# Tuning an antibody against a Methylobacterium aldolase

The starting design is an antibody Fv modelled against ketohydroxyglutarate aldolase from Methylobacterium, possibly just one domain of it. Every structure and outcome here comes from computer prediction, with nothing measured in an assay.

Target sequence: MSEVQVSVSIPDSDRFESTVQAASAIGLKVQDKLDILGVATGSISRSALGKLRDVPGVDSVEVQREVGIPARVR

Starting design: VH: QVQLVQSGAEVKKPGSSVKVSCKASGGSSIIRDVSWVRQAPGQGLEWMGGIDLDEDTINYAQKFQGRVTITADESTSTAYMELSSLRSEDTAVYYCARGPGYLNIALGIWGQGTMVTVSS VL: DIQMTQSPSTLSASVGDRVTITCRASRDINLLLAWYQQKPGKAPKLLIYLAEFLGSGVPSRFSGSGSGTEFTLTISSLQPDDFATYYCQQADEDDPWTFGGGTKVEIK

Backbone model:
Amino acid sequence: MSEVQVSVSIPDSDRFESTVQAASAIGLKVQDKLDILGVATGSISRSALGKLRDVPGVDSVEVQREVGIPARVR
Amino acid sequence: QVQLVQSGAEVKKPGSSVKVSCKASGGSSIIRDVSWVRQAPGQGLEWMGGIDLDEDTINYAQKFQGRVTITADESTSTAYMELSSLRSEDTAVYYCARGPGYLNIALGIWGQGTMVTVSS
Amino acid sequence: DIQMTQSPSTLSASVGDRVTITCRASRDINLLLAWYQQKPGKAPKLLIYLAEFLGSGVPSRFSGSGSGTEFTLTISSLQPDDFATYYCQQADEDDPWTFGGGTKVEIK
Repeated sequence: MSEVQVSVSIPDSDRFESTVQAASAIGLKVQDKLDILGVATGSISRSALGKLRDVPGVDSVEVQREVGIPARVR
Repeated sequence: QVQLVQSGAEVKKPGSSVKVSCKASGGSSIIRDVSWVRQAPGQGLEWMGGIDLDEDTINYAQKFQGRVTITADESTSTAYMELSSLRSEDTAVYYCARGPGYLNIALGIWGQGTMVTVSS
Repeated sequence: DIQMTQSPSTLSASVGDRVTITCRASRDINLLLAWYQQKPGKAPKLLIYLAEFLGSGVPSRFSGSGSGTEFTLTISSLQPDDFATYYCQQADEDDPWTFGGGTKVEIK
């Protein structure tokens, strides 16, 4: 079971904190909250990436790196 | 839009079993999660169990443990609920439902319901 | 299993009233709570998920709040279409899901 490091774009500043809380409820282990930039970072299981993208207020989710397995080149 | 279409109404005798089907059609018909919820006449909603194919898990409500079996066939986009040892108090409308999109934390899409009547 | 206690069980109100329905969980369920509306002979319709987010096509007069063990559904100005039964439902990932007992909203 692999965890991935992600960067979560949350552009609506009025909804930043509530959106981060919702993302956390579905499994995001929050590491940094960069509310000025509208970005939250953390780790989540690969199987939950689709769920995270569907959280209201999340504009995009970018995978930074995979943890626990070798990265695939290509 | 995705729709959940359930099999037709059934009349059963006490002690028998019933198997209700729930087919996803239209839009994206991929089964990711399905819950089964029943409602006896004039009563509230009662969650029976659910299957989550992303997590490869099945959960049953304690009340139905041992009598209910939930399965899914991804190749036909169909989920099934089988309830055994039927009693008259199992007379109810049985719904299948799934989450909106990838979110399996709520039931956004519901089938039309299947009436199961248990009488002698 | 997590017990969901919904109150009141029946509520009489007039068009234009502000309506508040509460739901209490027997354990902390974080934000994993949904609200449903059901009319006789119909399947339930999702209103609110993750305690506060509106389902697709749901009018903005519906709102949800709460976290942990206490949750509220509010209808800011009741409309004729809103006379229905409302259910809360918890979706904790470690326990079977459960519904509240329902709240029937009737015309006064």

Numbering runs sequentially along the heavy chain (HC) and light chain (LC). HC E55 forms a salt bridge with target K51, while HC Y102 and L103, in CDR-H3, lie against target K51 and D54. The light chain covers a helix and a neighbouring loop: LC L31 meets target Q21, LC N30 and L32 meet A25, LC Y49 meets P56, and LC F53 spans A22 and P56.

Each variant is built on, and compared with, the best design so far: the incumbent.

## CDR-H3 and the light chain around target P56

Should we worry that HC N104W might wreck binding? Yes, binding is predicted to worsen. This CDR-H3 asparagine only grazes target K51, and with tryptophan the complex no longer settles into a reliable pose. The large ring may be hard to accommodate, though so faint a contact explains little.

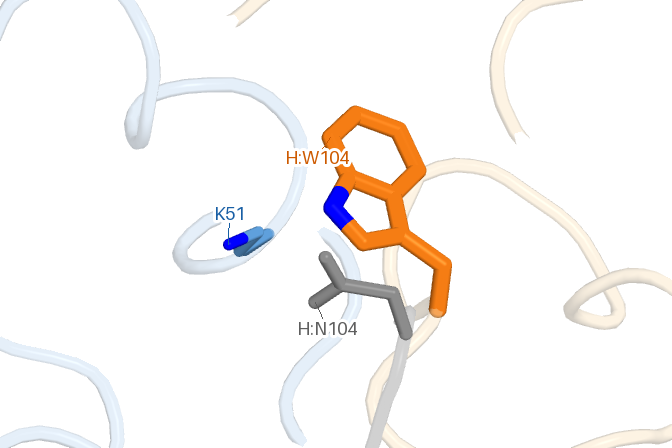
HC N104W beside target K51, with the old side chain gray, the new one orange and target residues blue. Dashes in these pictures mark polar contacts in a single prediction; a bond that most other predictions lack is treated as absent in the text.

Does LC F53R cost us anything? Yes, predicted binding drops. The CDR-L2 phenylalanine rests on target A22 and P56, both nonpolar, and with arginine the docking becomes uncertain. A flexible, charged side chain probably makes a poor substitute for a flat ring here.

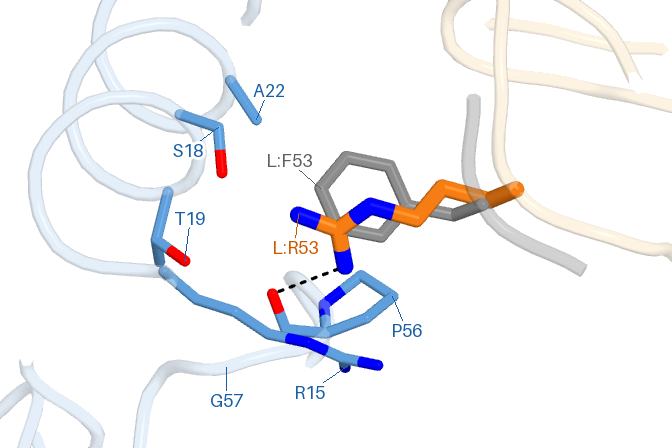
LC F53R among target R15, S18, T19, A22, P56 and G57.

Would HC G101Y + LC Y49W tighten or loosen the grip? Loosen it, in the model. HC G101 just brushes target D54, and the framework residue LC Y49 leans on target P56. Both changes add bulk and the variant has no dependable pose, so either could be responsible.

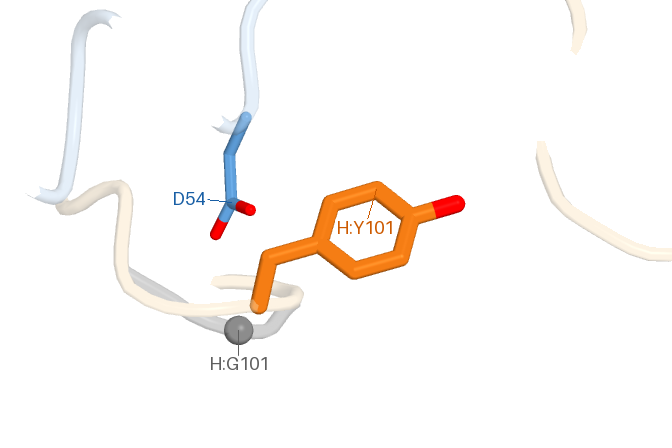
HC G101Y near target D54, with the variant laid onto the earlier design's pose.

If HC G101H + HC N104D + LC L50I were the only difference from the incumbent, would binding stay the same? No, it is expected to decrease. The original residues all make marginal contact, LC L50 with target A22, I26 and P56, and the variant cannot be placed with confidence. CDR-H3 may need its glycine's flexibility, but nothing isolates that.

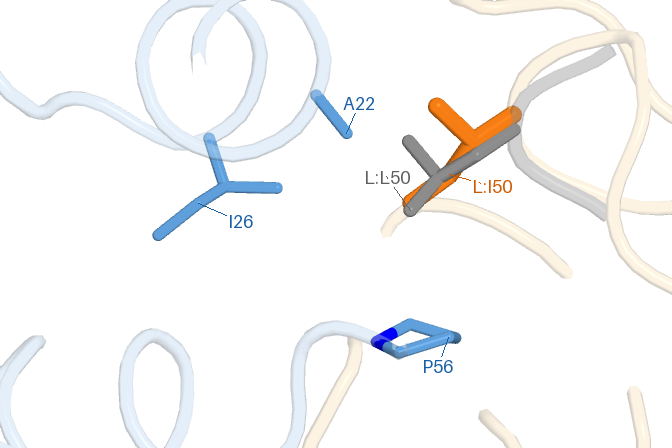
LC L50I beside target A22, I26 and P56.

What does LC L50I + LC E93K do to the interaction? It tightens it, by prediction, and both changes carry forward. LC I50 settles against target A22, which leucine only skimmed, so its branched shape may fit better. In CDR-L3, LC E93 grazed target A25, while the lysine finds no lasting contact. The credit cannot be divided, but isoleucine is evidently tolerated, casting suspicion on the previous variant's HC changes.

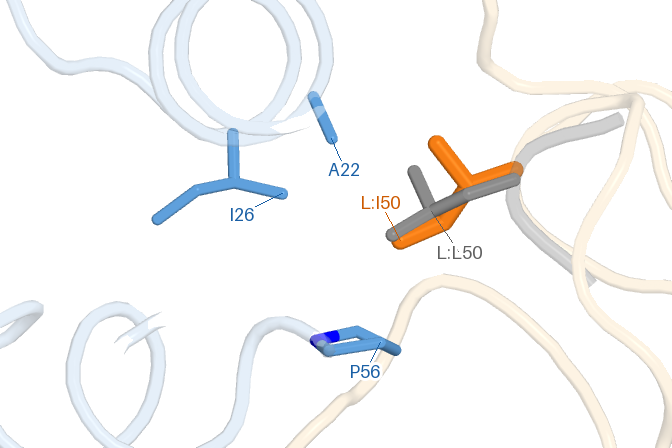
LC L50I with target A22, I26 and P56.

Is HC N104M + LC Y49D likely to hurt? Yes, predicted binding falls sharply. In the incumbent, HC N104 hydrogen-bonds to target K51 and LC Y49 still covers target P56. Methionine cannot make that bond, and aspartate puts a charge where a ring met proline. Either might explain why no clear pose emerges.

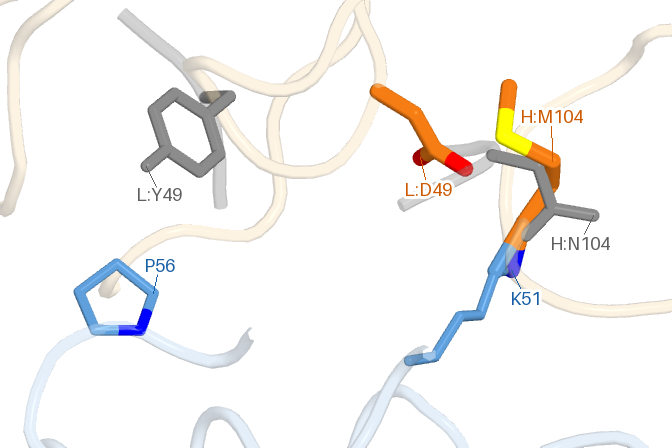
HC N104M and LC Y49D with target K51 and P56.

Should HC Y102H + LC A91S + LC D92A make us nervous? No, the set should enhance binding in the model, and it becomes the incumbent. Like tyrosine, HC H102 touches target G50 and K51 and bonds through its backbone to target D54, but it adds a further hydrogen bond to that aspartate. Meanwhile, HC N104 loses its bond to target K51. Neither LC position holds a steady contact before or after, so histidine is a plausible but unproven source of the gain.

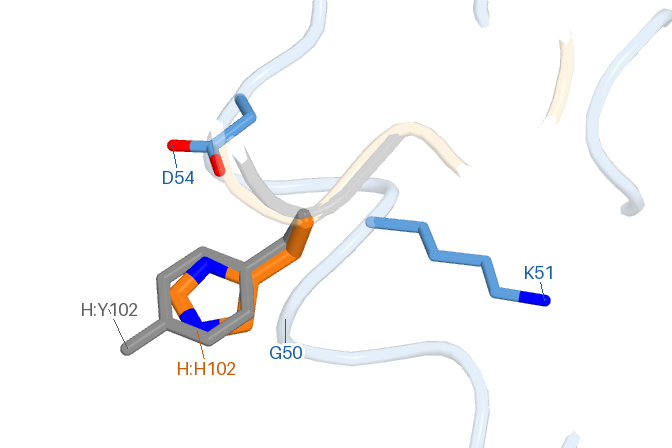
HC Y102H against target G50, K51 and D54.

Do we give up any binding with LC F53I? Yes, a great deal is predicted to go. The phenylalanine's contacts with target A22 and P56 give way to an unresolved pose. Isoleucine is hydrophobic too, so the position seems to need an aromatic ring's breadth, which stacks well on proline.

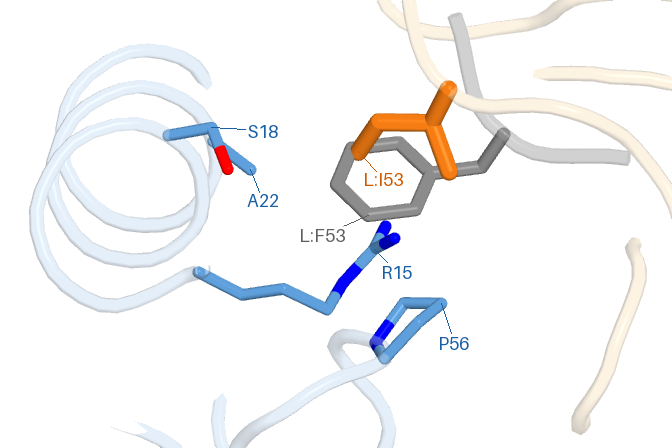
LC F53I near target R15, S18, A22 and P56.

Would HC L103F strengthen or weaken the hold? Weaken it greatly, the prediction says. Leucine nestles against target K51 and D54, and phenylalanine leaves no trustworthy docking. The spot probably suits a moderate aliphatic side chain better than a wide, rigid ring.

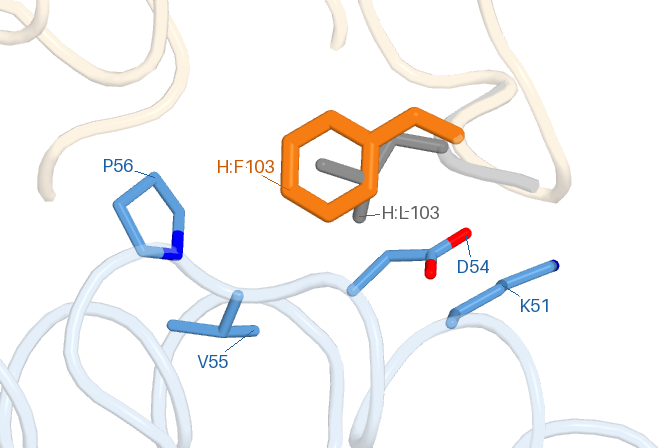
HC L103F beside target K51, D54, V55 and P56.

## CDR-L1, CDR-L2 and the heavy-chain contacts at target K51

With only HC H102N + LC L32Y changed, would binding hold steady? No, computed binding decreases steeply. HC H102 bonds to target D54, and LC L32, in CDR-L1, sits on target A25. The variant's placement is uncertain: asparagine may miss the ring's contacts, tyrosine may crowd the helix, or both.

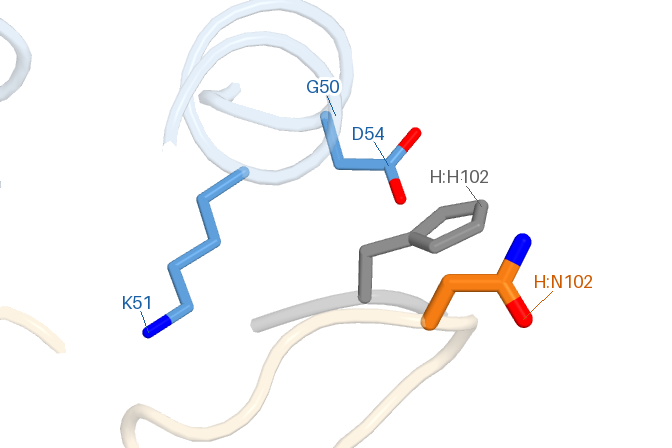
HC H102N near target G50, K51 and D54, with the variant laid onto the earlier design's pose.

How does HC E55D + LC L31F + LC D94G affect the interaction? It tightens the modelled interaction, and all three changes are kept. The pose shifts: LC L31 touched target Q21 and A25, whereas F31 lies along E17, S18 and Q21. LC N30 now reaches target Q21, and LC I50 reaches target S18.

In CDR-H2, the shorter HC D55 gives up the glutamate's hydrogen bond to target S47 and salt bridge to K51, and HC D54 takes over the bridge. HC H102 loses its contact with target G50 and its bonds to target D54. LC position 94 stays off the interface. Broader coverage of the helix may outweigh these losses.

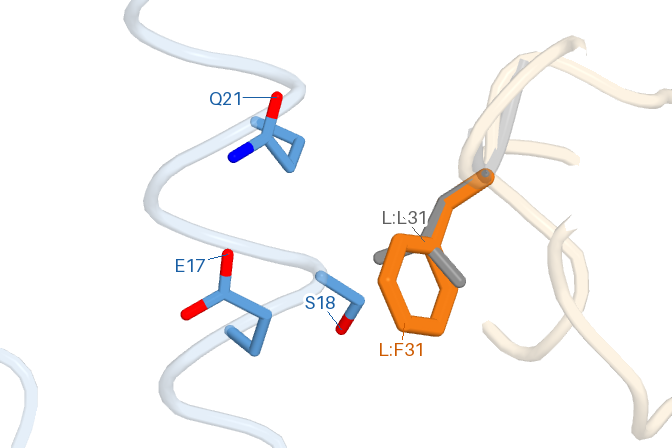
LC L31F along target E17, S18 and Q21, with the old binder laid onto the new pose.

Could HC D52S + LC F31V + LC F53L harm the interaction? Yes, severely, according to the model, which finds no convincing pose. HC D52 is only just in reach of target K51, but LC F31 covers the helix and LC F53 now spans target R15, P56 and G57. Removing both rings is the likely problem, though the changes cannot be separated.

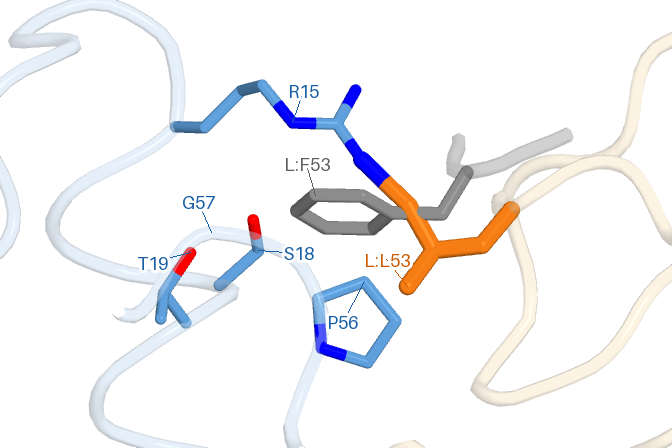
LC F53L among target R15, S18, T19, P56 and G57.

Is there reason to worry about LC F31L alone? Yes, binding is expected to worsen. Leucine returns to target Q21 and A25, abandoning E17 and S18, and the pose shifts. HC H102 recovers its contacts with target G50 and D54, but the HC D54 salt bridge goes, as do the new LC N30 and I50 contacts. This isolates the phenylalanine's value and suggests that it supports the newer pose.

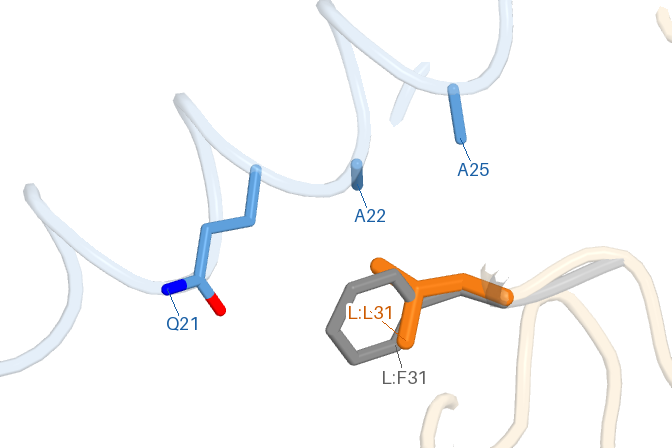
LC F31L near target Q21, A22 and A25, with the old binder laid onto the new pose.

Does LC F31L + LC L32P + LC F53Y cost us binding? Yes, the predicted loss is large, and the docking is unreliable. LC F31L is already unfavourable alone. Proline replaces the leucine on target A25 and may distort CDR-L1, while tyrosine adds a hydroxyl to the ring over target P56. Their separate effects are hidden here.

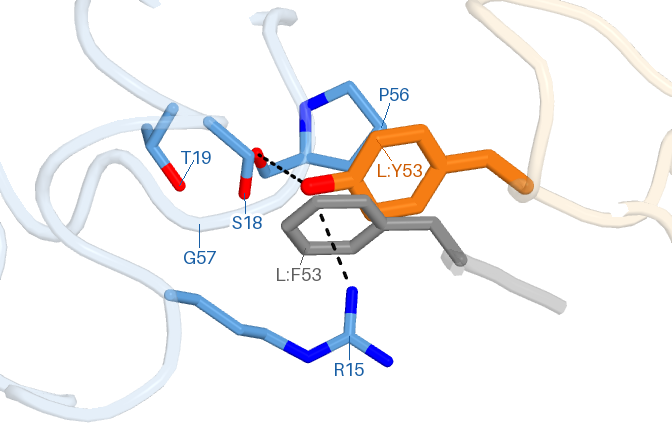
LC F53Y among target R15, S18, T19, P56 and G57.

Would LC F53Y by itself tighten or loosen the grip? Tighten it, by prediction, and the change is kept. Tyrosine preserves the ring's contacts with target R15, P56 and G57 and adds hydrogen bonds to target T19 and the backbone of P56. Its hydroxyl seems to find polar partners at no cost to packing, so the previous loss probably came from CDR-L1.

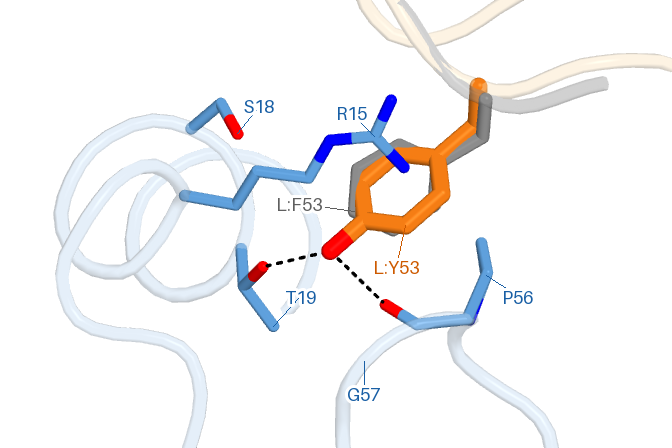
LC F53Y with target R15, S18, T19, P56 and G57.

## What this target wants

The best design carries HC E55D + Y102H and LC L31F + L50I + F53Y + A91S + D92A + E93K + D94G. It has a confidently modelled interface and is predicted to bind far better than the start.

Final design: VH: QVQLVQSGAEVKKPGSSVKVSCKASGGSSIIRDVSWVRQAPGQGLEWMGGIDLDDDTINYAQKFQGRVTITADESTSTAYMELSSLRSEDTAVYYCARGPGHLNIALGIWGQGTMVTVSS VL: DIQMTQSPSTLSASVGDRVTITCRASRDINFLLAWYQQKPGKAPKLLIYIAEYLGSGVPSRFSGSGSGTEFTLTISSLQPDDFATYYCQQSAKGDPWTFGGGTKVEIK

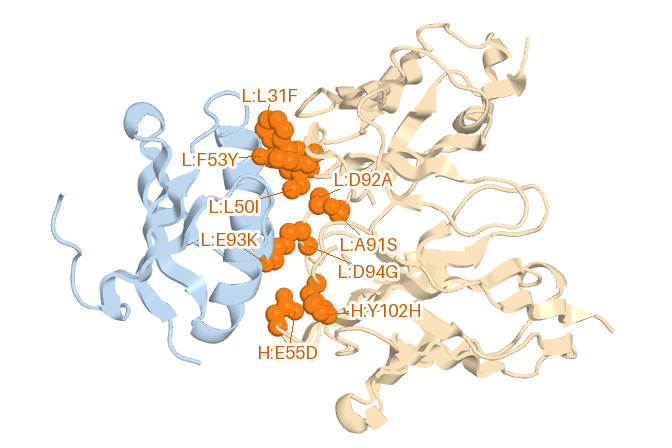
The whole final complex, with the target pale blue, the binder pale orange and side chains that differ from the start as orange spheres.

The predictions most clearly favor aromatic rings at two positions: tyrosine at LC 53, covering the target's P56 loop and bonding to T19, and phenylalanine at LC 31, along target E17, S18 and Q21. Leucine is preferred to phenylalanine at HC 103, against target K51, D54 and V55, and HC D54 supplies an acid for target K51.

The supporting contacts are less directly tested. LC Y49, I50 and L32 offer hydrophobic surface to target P56, A22 and A25. In the final model, LC E52 hydrogen-bonds to target R15 and S18, and LC K93 to the backbone of target A25.

The predictions argue against arginine or isoleucine at LC 53, leucine at LC 31, and large rings at HC 103 or 104. Replacing HC G101, LC Y49 or LC L32 also looks risky, although those changes were only tried in combinations.